# Mutating a minibinder against a Chloroflexota response regulatory domain

The target was a response regulatory domain-containing protein from Chloroflexota.

Target sequence: MNTSTQNIYQPTIMVIENEVSNRLLIERVLSTRGYRCISASNGRDALEMLDRERVDLVLTDLSMPVLDGYQTTQIIRARPGMQQVPIVAVTAFALNDEGEAARQIGCTEYLTKPFKPRQLLEVVERLLHRSA

Starting binder: SEREEKVSQIKYFLSFIFPDKEEREEAFEAVEEVANLEFLSRLIRFLINVFFEYIDASLALPDDEDDEYESAILSRAKREFRALQREDSQ

Structure prediction before any mutation:
């Protein structure tokens, strides 16, 4: 929907997560704040969506099986216009060697599983420069 | 396998609604014994709906007011999960 003020800026968040329960949970949390979500179950589908959609933030699971989250992130970051878009890595690992590797390939932030809904929103809103 | 995938998905949700280790392990064991795929799918749908309610409640209230409401949602989820397990064993 497009109204004069309410739809001037509706951030679009891409969610890349192959596990259905996690994807639905993330989509539900984001929808409570009016974010538009486009979701992919793997890196290939995510890349195809980026040919048609502009996104303001990417949430990606690093452990996806086909095109893993590291490879997906590298490819996303190489796309024109995506160098400054925040990419949040959703991972089962605390800050460790894999977290550092994710930062080296261009992830902006980490969110460890399991996370509370407010943790997700706090990260997203901070990276999109929106106040609660 | 499909069964193993569904069980794993259910355990993910159960880890959240059963924070007590002993209760959680008992719930895990109960789900591991379920062979009926349609029942496992019903459990998944039930748990997703519980989480939607929990998320909505968690984000609609200030942090200091939502703990009691969240706790009530989780307590109800525990009871309903156990009731569904009894139904399957019938």

Nothing here was measured experimentally; all structures and effects on binding are computational predictions.

1. The binder mutation Leu84→Glu was predicted to leave the stability of the complex about unchanged. The starting design could not be placed reliably on the target, and the new glutamate, in helix 4, found no lasting partner there. The starting design remained the template, meaning the best design so far and the basis for the next variant.

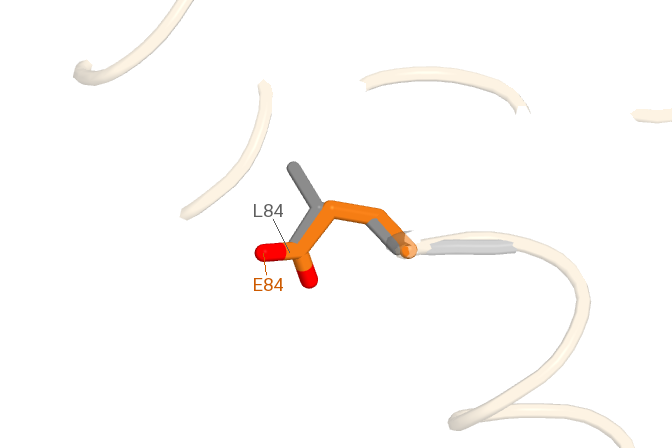
Leu84→Glu, with the old binder laid onto the new pose, the old side chain gray and the new one orange; target residues, blue in the close-ups, are too distant to appear here. Dashes in these pictures mark polar contacts in a single prediction; only those that persist from model to model count as bonds in the text.

2. In terms of predicted binding, Gln9→Glu was neither a gain nor a loss. The binding mode was uncertain with either the amide or the acid at this helix 1 position, so there were no dependable contacts to compare. The mutation was not kept.

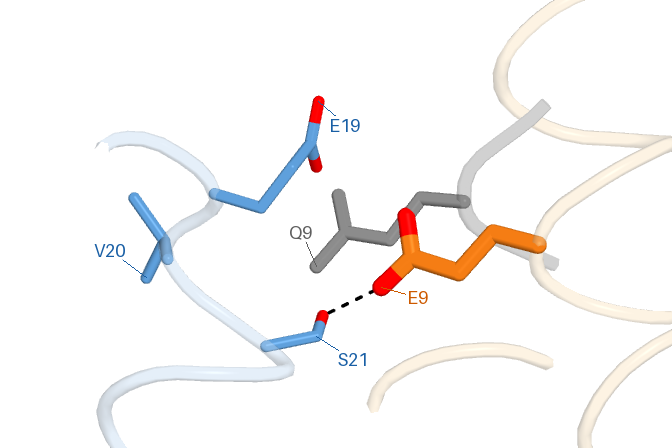
Gln9→Glu, shown with target Glu19, Val20 and Ser21.

3. Predicted binding strength for the variant combining Phe51→Met and Asp66→Glu was higher than for the template. A defined pose emerged, with Met51 in helix 3 lying against target Leu25 and Glu66 in helix 4 forming a salt bridge to target Arg118. A flexible methionine may fit well beside leucine, and glutamate reaches farther than aspartate, but neither mutation could be credited alone. This variant became the template.

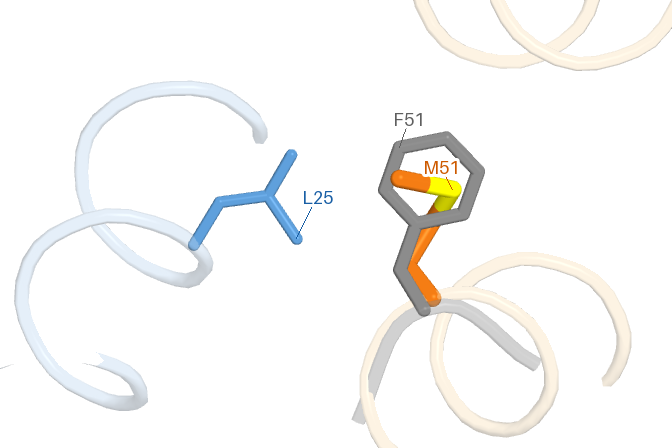
Phe51→Met, shown with target Leu25.

4. Ile48→Val and Leu59→Met were made together, and predicted binding fell sharply. In the template, these helix 3 residues had both touched the target: Ile48 at Leu24, and Leu59 at Thr32, Pro117, Arg118 and Leu121. The variant lost its defined pose. Both replacements were still hydrophobic, which suggested that shape mattered at one or both sites. The pair was discarded.

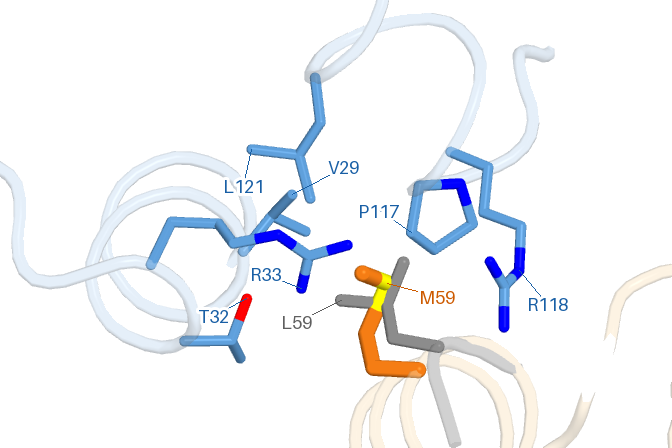
Leu59→Met, shown with target Val29, Thr32, Arg33, Pro117, Arg118 and Leu121.

5. When Phe52→Met was introduced, modelled binding weakened. The phenylalanine in helix 3 had rested against target Arg28, and with methionine the binder could no longer be docked with confidence. An aromatic ring offers arginine a broad, flat face, which a thin, flexible side chain probably could not replace. Phe52 stayed.

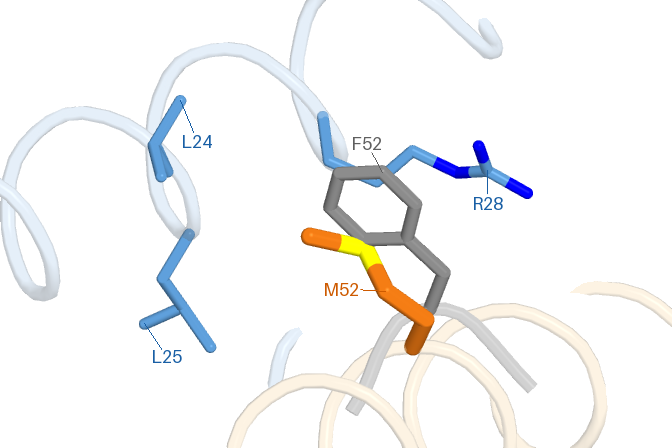
Phe52→Met, shown with target Leu24, Leu25 and Arg28.

6. Phe52→Leu was predicted to destabilize the complex. Leucine supplied branched hydrophobic bulk where the ring had met target Arg28, yet the pose again became uncertain. Two nonaromatic replacements had now fallen short, suggesting that the ring itself was useful. The template was unchanged.

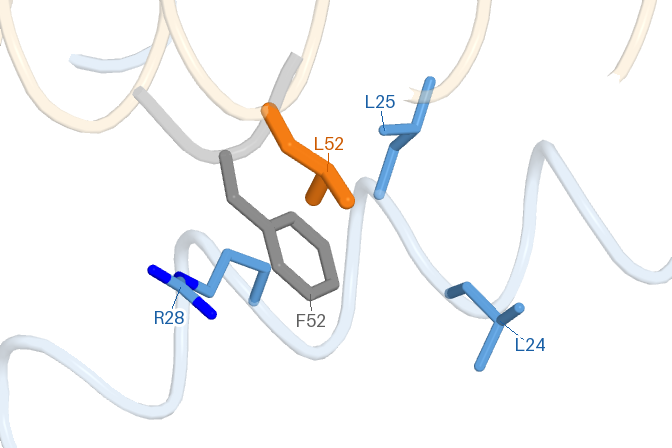
Phe52→Leu, shown with target Leu24, Leu25 and Arg28.

7. For computed binding, Leu59→Phe with Asp67→Glu was a large step backward. Leu59 had been nestled among target Thr32, Pro117, Arg118 and Leu121, while Asp67 in helix 4 had formed a salt bridge with target Lys116. No reliable pose survived. The ring might have crowded its site, or the longer acid might have misplaced its charge; this variant could not separate the two, and both were dropped.

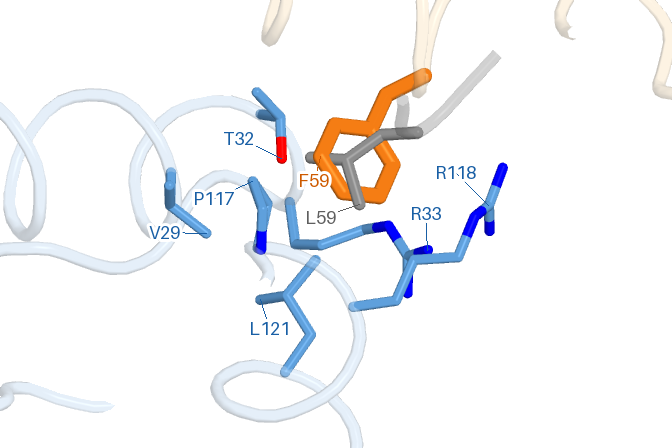
Leu59→Phe, shown with target Val29, Thr32, Arg33, Pro117, Arg118 and Leu121.

8. The variant carrying Gln9→His and Glu70→Asp was expected to bind less strongly than the template. Gln9 had touched target Ser21, whereas His9 hydrogen-bonded to target Glu19 and leaned on Val20. In helix 4, Glu70 had formed a salt bridge with target Lys116, but Asp70 had no steady partner. Binder Phe13 also lost touch with target Leu25. The shorter acid's limited reach was a plausible cause, though not an isolated one. Neither mutation was kept.

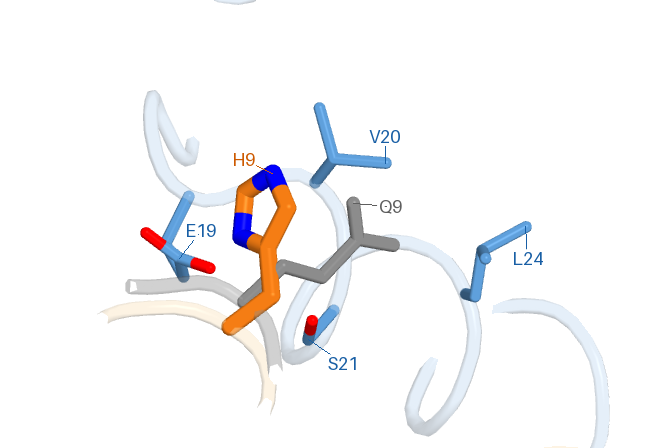
Gln9→His, shown with target Glu19, Val20, Ser21 and Leu24.

9. Phe13→Leu was made in helix 1, and the predicted result was better binding. Phenylalanine had contacted target Ser21 and Leu25, while leucine retained only Ser21. The contacts alone did not explain the gain, although a smaller side chain may have let the helix settle more comfortably. Leu13 was carried forward.

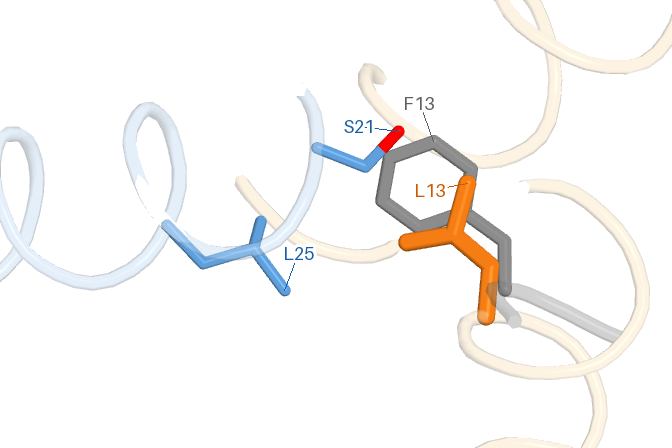
Phe13→Leu, shown with target Ser21 and Leu25.

10. With Ser8→Gly introduced, computed binding was essentially unchanged. Neither residue made a persistent contact with the target from this helix 1 position. Glycine generally makes helices less stable, but no cost to binding was evident. Ser8 was retained.

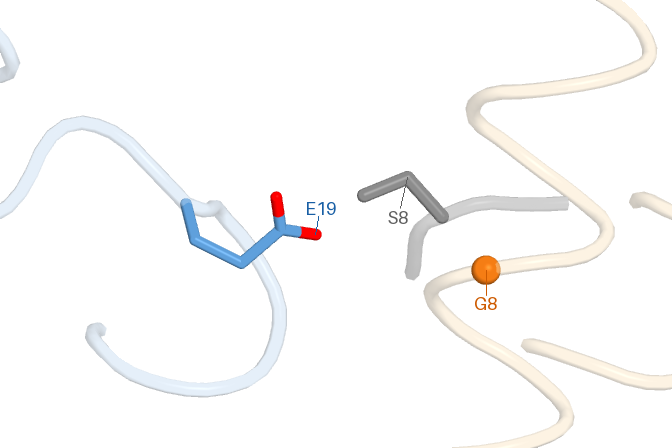
Ser8→Gly, shown with target Glu19.

11. Ile55→Asp was predicted to destabilize the complex severely. From helix 3, isoleucine had contacted target Leu25, Arg28, Val29 and Pro117, a largely nonpolar patch. With aspartate, the binder had no dependable placement. Losing hydrophobic contact and burying a charge probably outweighed any attraction to Arg28. Ile55 stayed.

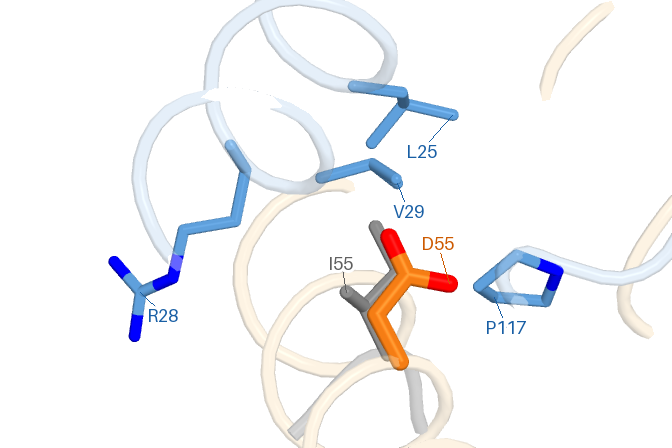
Ile55→Asp, with the variant laid onto the earlier design's pose, shown with target Leu25, Arg28, Val29 and Pro117.

12. In terms of predicted binding, Ile48→Ala was a major setback. Ile48 had only grazed target Ser21 and Leu24 in this template, yet shortening it left the pose unresolved. Such light contacts hardly explained so large a loss; the isoleucine may also have supported the binder's own fold. The mutation was rejected.

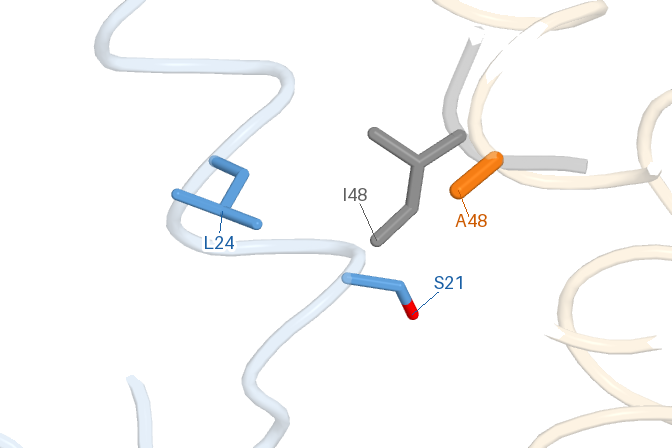
Ile48→Ala, shown with target Ser21 and Leu24.

13. Modelled binding strength for Leu59→Phe, this time alone, was far below the template's. The ring still reached target Thr32, Pro117 and Leu121 but lost leucine's contact with Arg118. New contacts appeared between binder Tyr12 and target Lys113, and between binder Ile48 and target Ser21, suggesting that the extra bulk had shifted the binder. Together with the earlier variants at position 59, this pointed to a site suited to leucine's shape, and Leu59 remained.

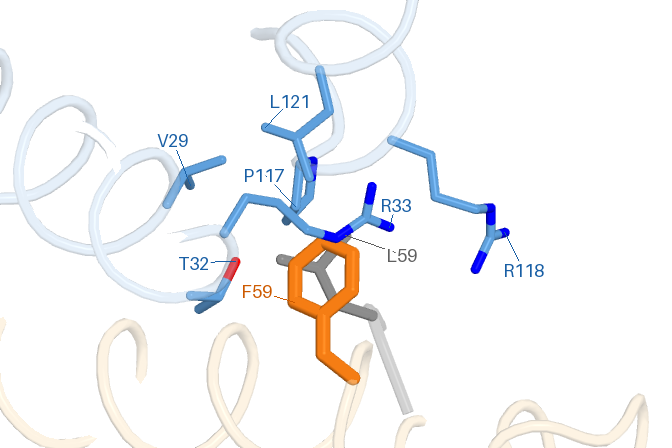
Leu59→Phe, shown with target Val29, Thr32, Arg33, Pro117, Arg118 and Leu121.

14. Leu61→His was made in a binder loop, with no appreciable change in predicted binding. Leu61 had hydrogen-bonded to target Arg118 through the backbone, whereas His61 only brushed that residue. Meanwhile, binder Gln9 picked up a contact with target Ser21. Either these changes offset each other or the hydrogen bond contributed little. The template stood.

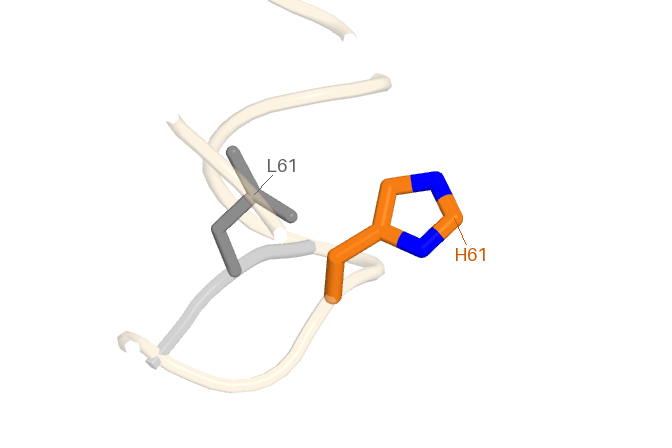
Leu61→His, with no target residue near enough to be drawn.

15. When Tyr12→Val was introduced, computed binding improved. The helix 1 tyrosine had lain against target Asn22 and hydrogen-bonded to it. Valine touched target Glu19 instead, and binder Gln9 gained a contact with target Val20. As at position 13, a smaller hydrophobic residue may have seated the helix better, here even at the price of a hydrogen bond. This variant became the template.

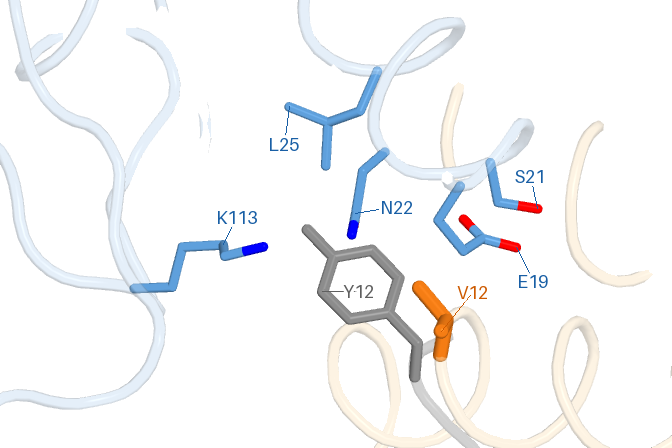
Tyr12→Val, shown with target Glu19, Ser21, Asn22, Leu25 and Lys113.

16. Tyr54→Ser was predicted to leave the complex about as stable as before. The helix 3 tyrosine had rested on target Pro117, while serine made no regular contact. Aromatic rings often pair well with proline, but this one seemed dispensable, perhaps because binder Ile55 and Leu59 also covered Pro117. The mutation was not adopted.

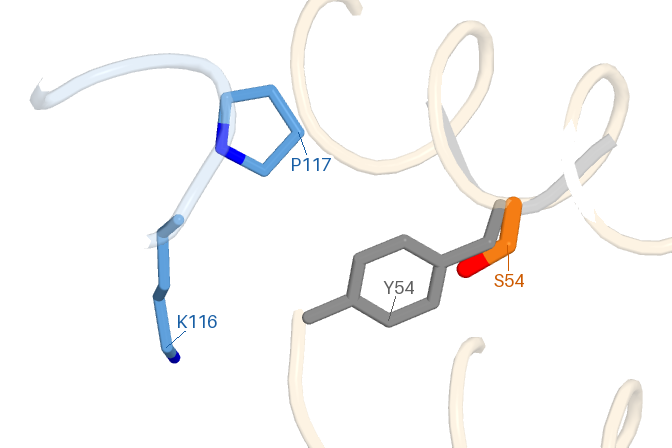
Tyr54→Ser, shown with target Lys116 and Pro117.

17. For predicted binding, Pro19→Glu was an improvement over the template. The loop proline had no consistent partner, but the binder's new Glu19 formed a salt bridge with target Lys116. Binder Phe16 also gained contact with target Phe115, and a backbone hydrogen bond appeared between binder Leu59 and target Arg33 as the one between binder Leu61 and target Arg118 disappeared. The charge pairing probably helped, as might the added freedom of a loop without proline. The mutation was carried forward.

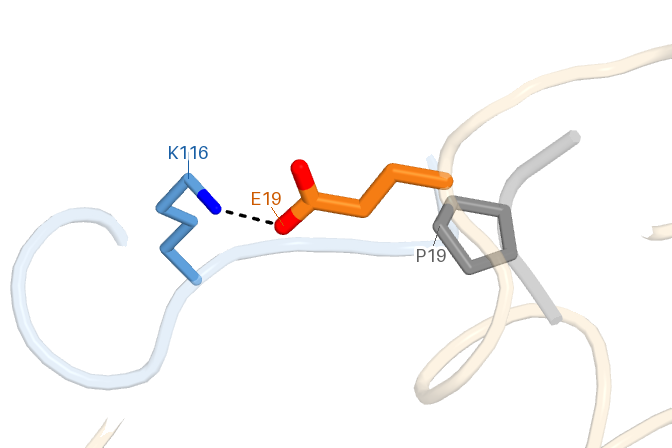
Pro19→Glu, shown with target Lys116.

18. Expected binding strength for Met51→Leu was level with the template's. Both side chains sat against target Leu25, although binder Ser58 lost its contact with target Pro117 in the variant. Unlike position 59, this site had given no sign of needing one particular aliphatic shape. Met51 was retained.

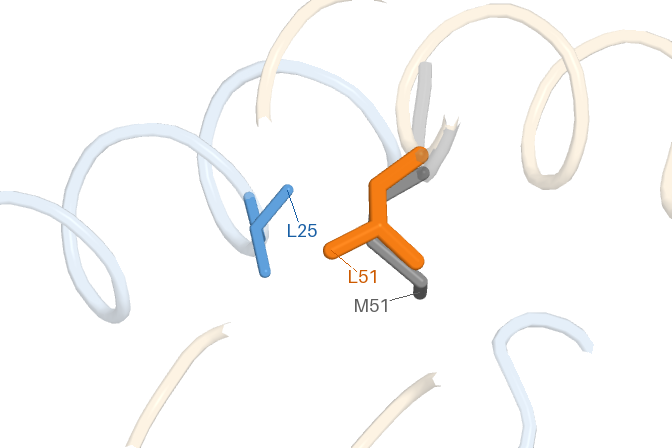
Met51→Leu, shown with target Leu25.

19. Asp63→Glu was made in a binder loop, and modelled binding stayed about the same. Either acid lay against target Arg118. The backbone hydrogen bond from binder Leu61 to Arg118 returned, while binder Gln9 lost a hydrogen bond to target Ser21 and binder Ser58 lost contact with target Pro117. The extra length offered no net advantage, so Asp63 stayed.

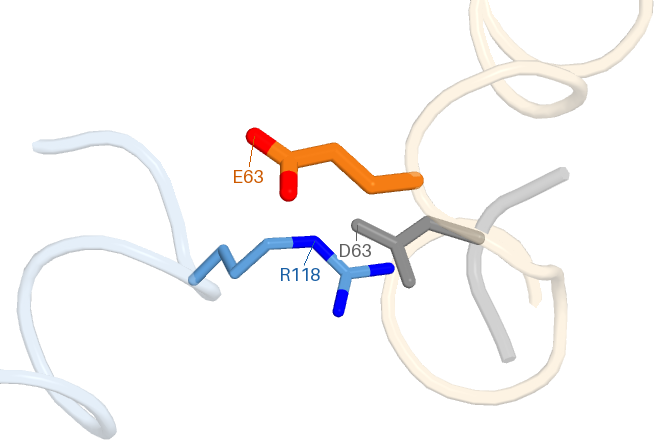
Asp63→Glu, shown with target Arg118.

The best design overall was variant 17, which carried Tyr12→Val, Phe13→Leu, Pro19→Glu, Phe51→Met and Asp66→Glu. It had a confidently modelled interface and was predicted to bind far better than the starting design.

Final binder: SEREEKVSQIKVLLSFIFEDKEEREEAFEAVEEVANLEFLSRLIRFLINVMFEYIDASLALPDDEEDEYESAILSRAKREFRALQREDSQ

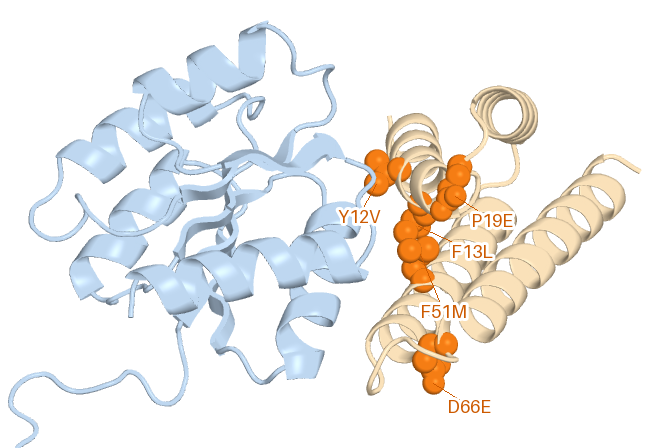
The whole final complex, with the target pale blue, the binder pale orange and the side chains that differ from the start as orange spheres.

The predictions favored an interface centered on the binder's helix 3. It called for hydrophobic Ile55 against target Leu25, Arg28, Val29 and Pro117, and for Leu59 among target Val29, Thr32, Pro117, Arg118 and Leu121. Aromatic Phe52 suited target Leu25 and Arg28, and either methionine or leucine served at position 51. Ile48 was worth preserving despite its sparse contacts.

In helix 1, the models preferred the smaller Val12 and Leu13 to aromatics near target Glu19 and Ser21, while Phe16 covered target Leu25, Pro114 and Phe115. Acidic binder residues complemented the target's basic ones: Glu19 paired with Lys116, the untested Asp56 paired with Arg28, and Asp63 lay against Arg118. The early Glu66 salt bridge was not among the final contacts.

The predictions argued most strongly against aspartate at binder position 55, a bulky ring at 59 and truncation to alanine at 48, and also against giving up the ring at 52.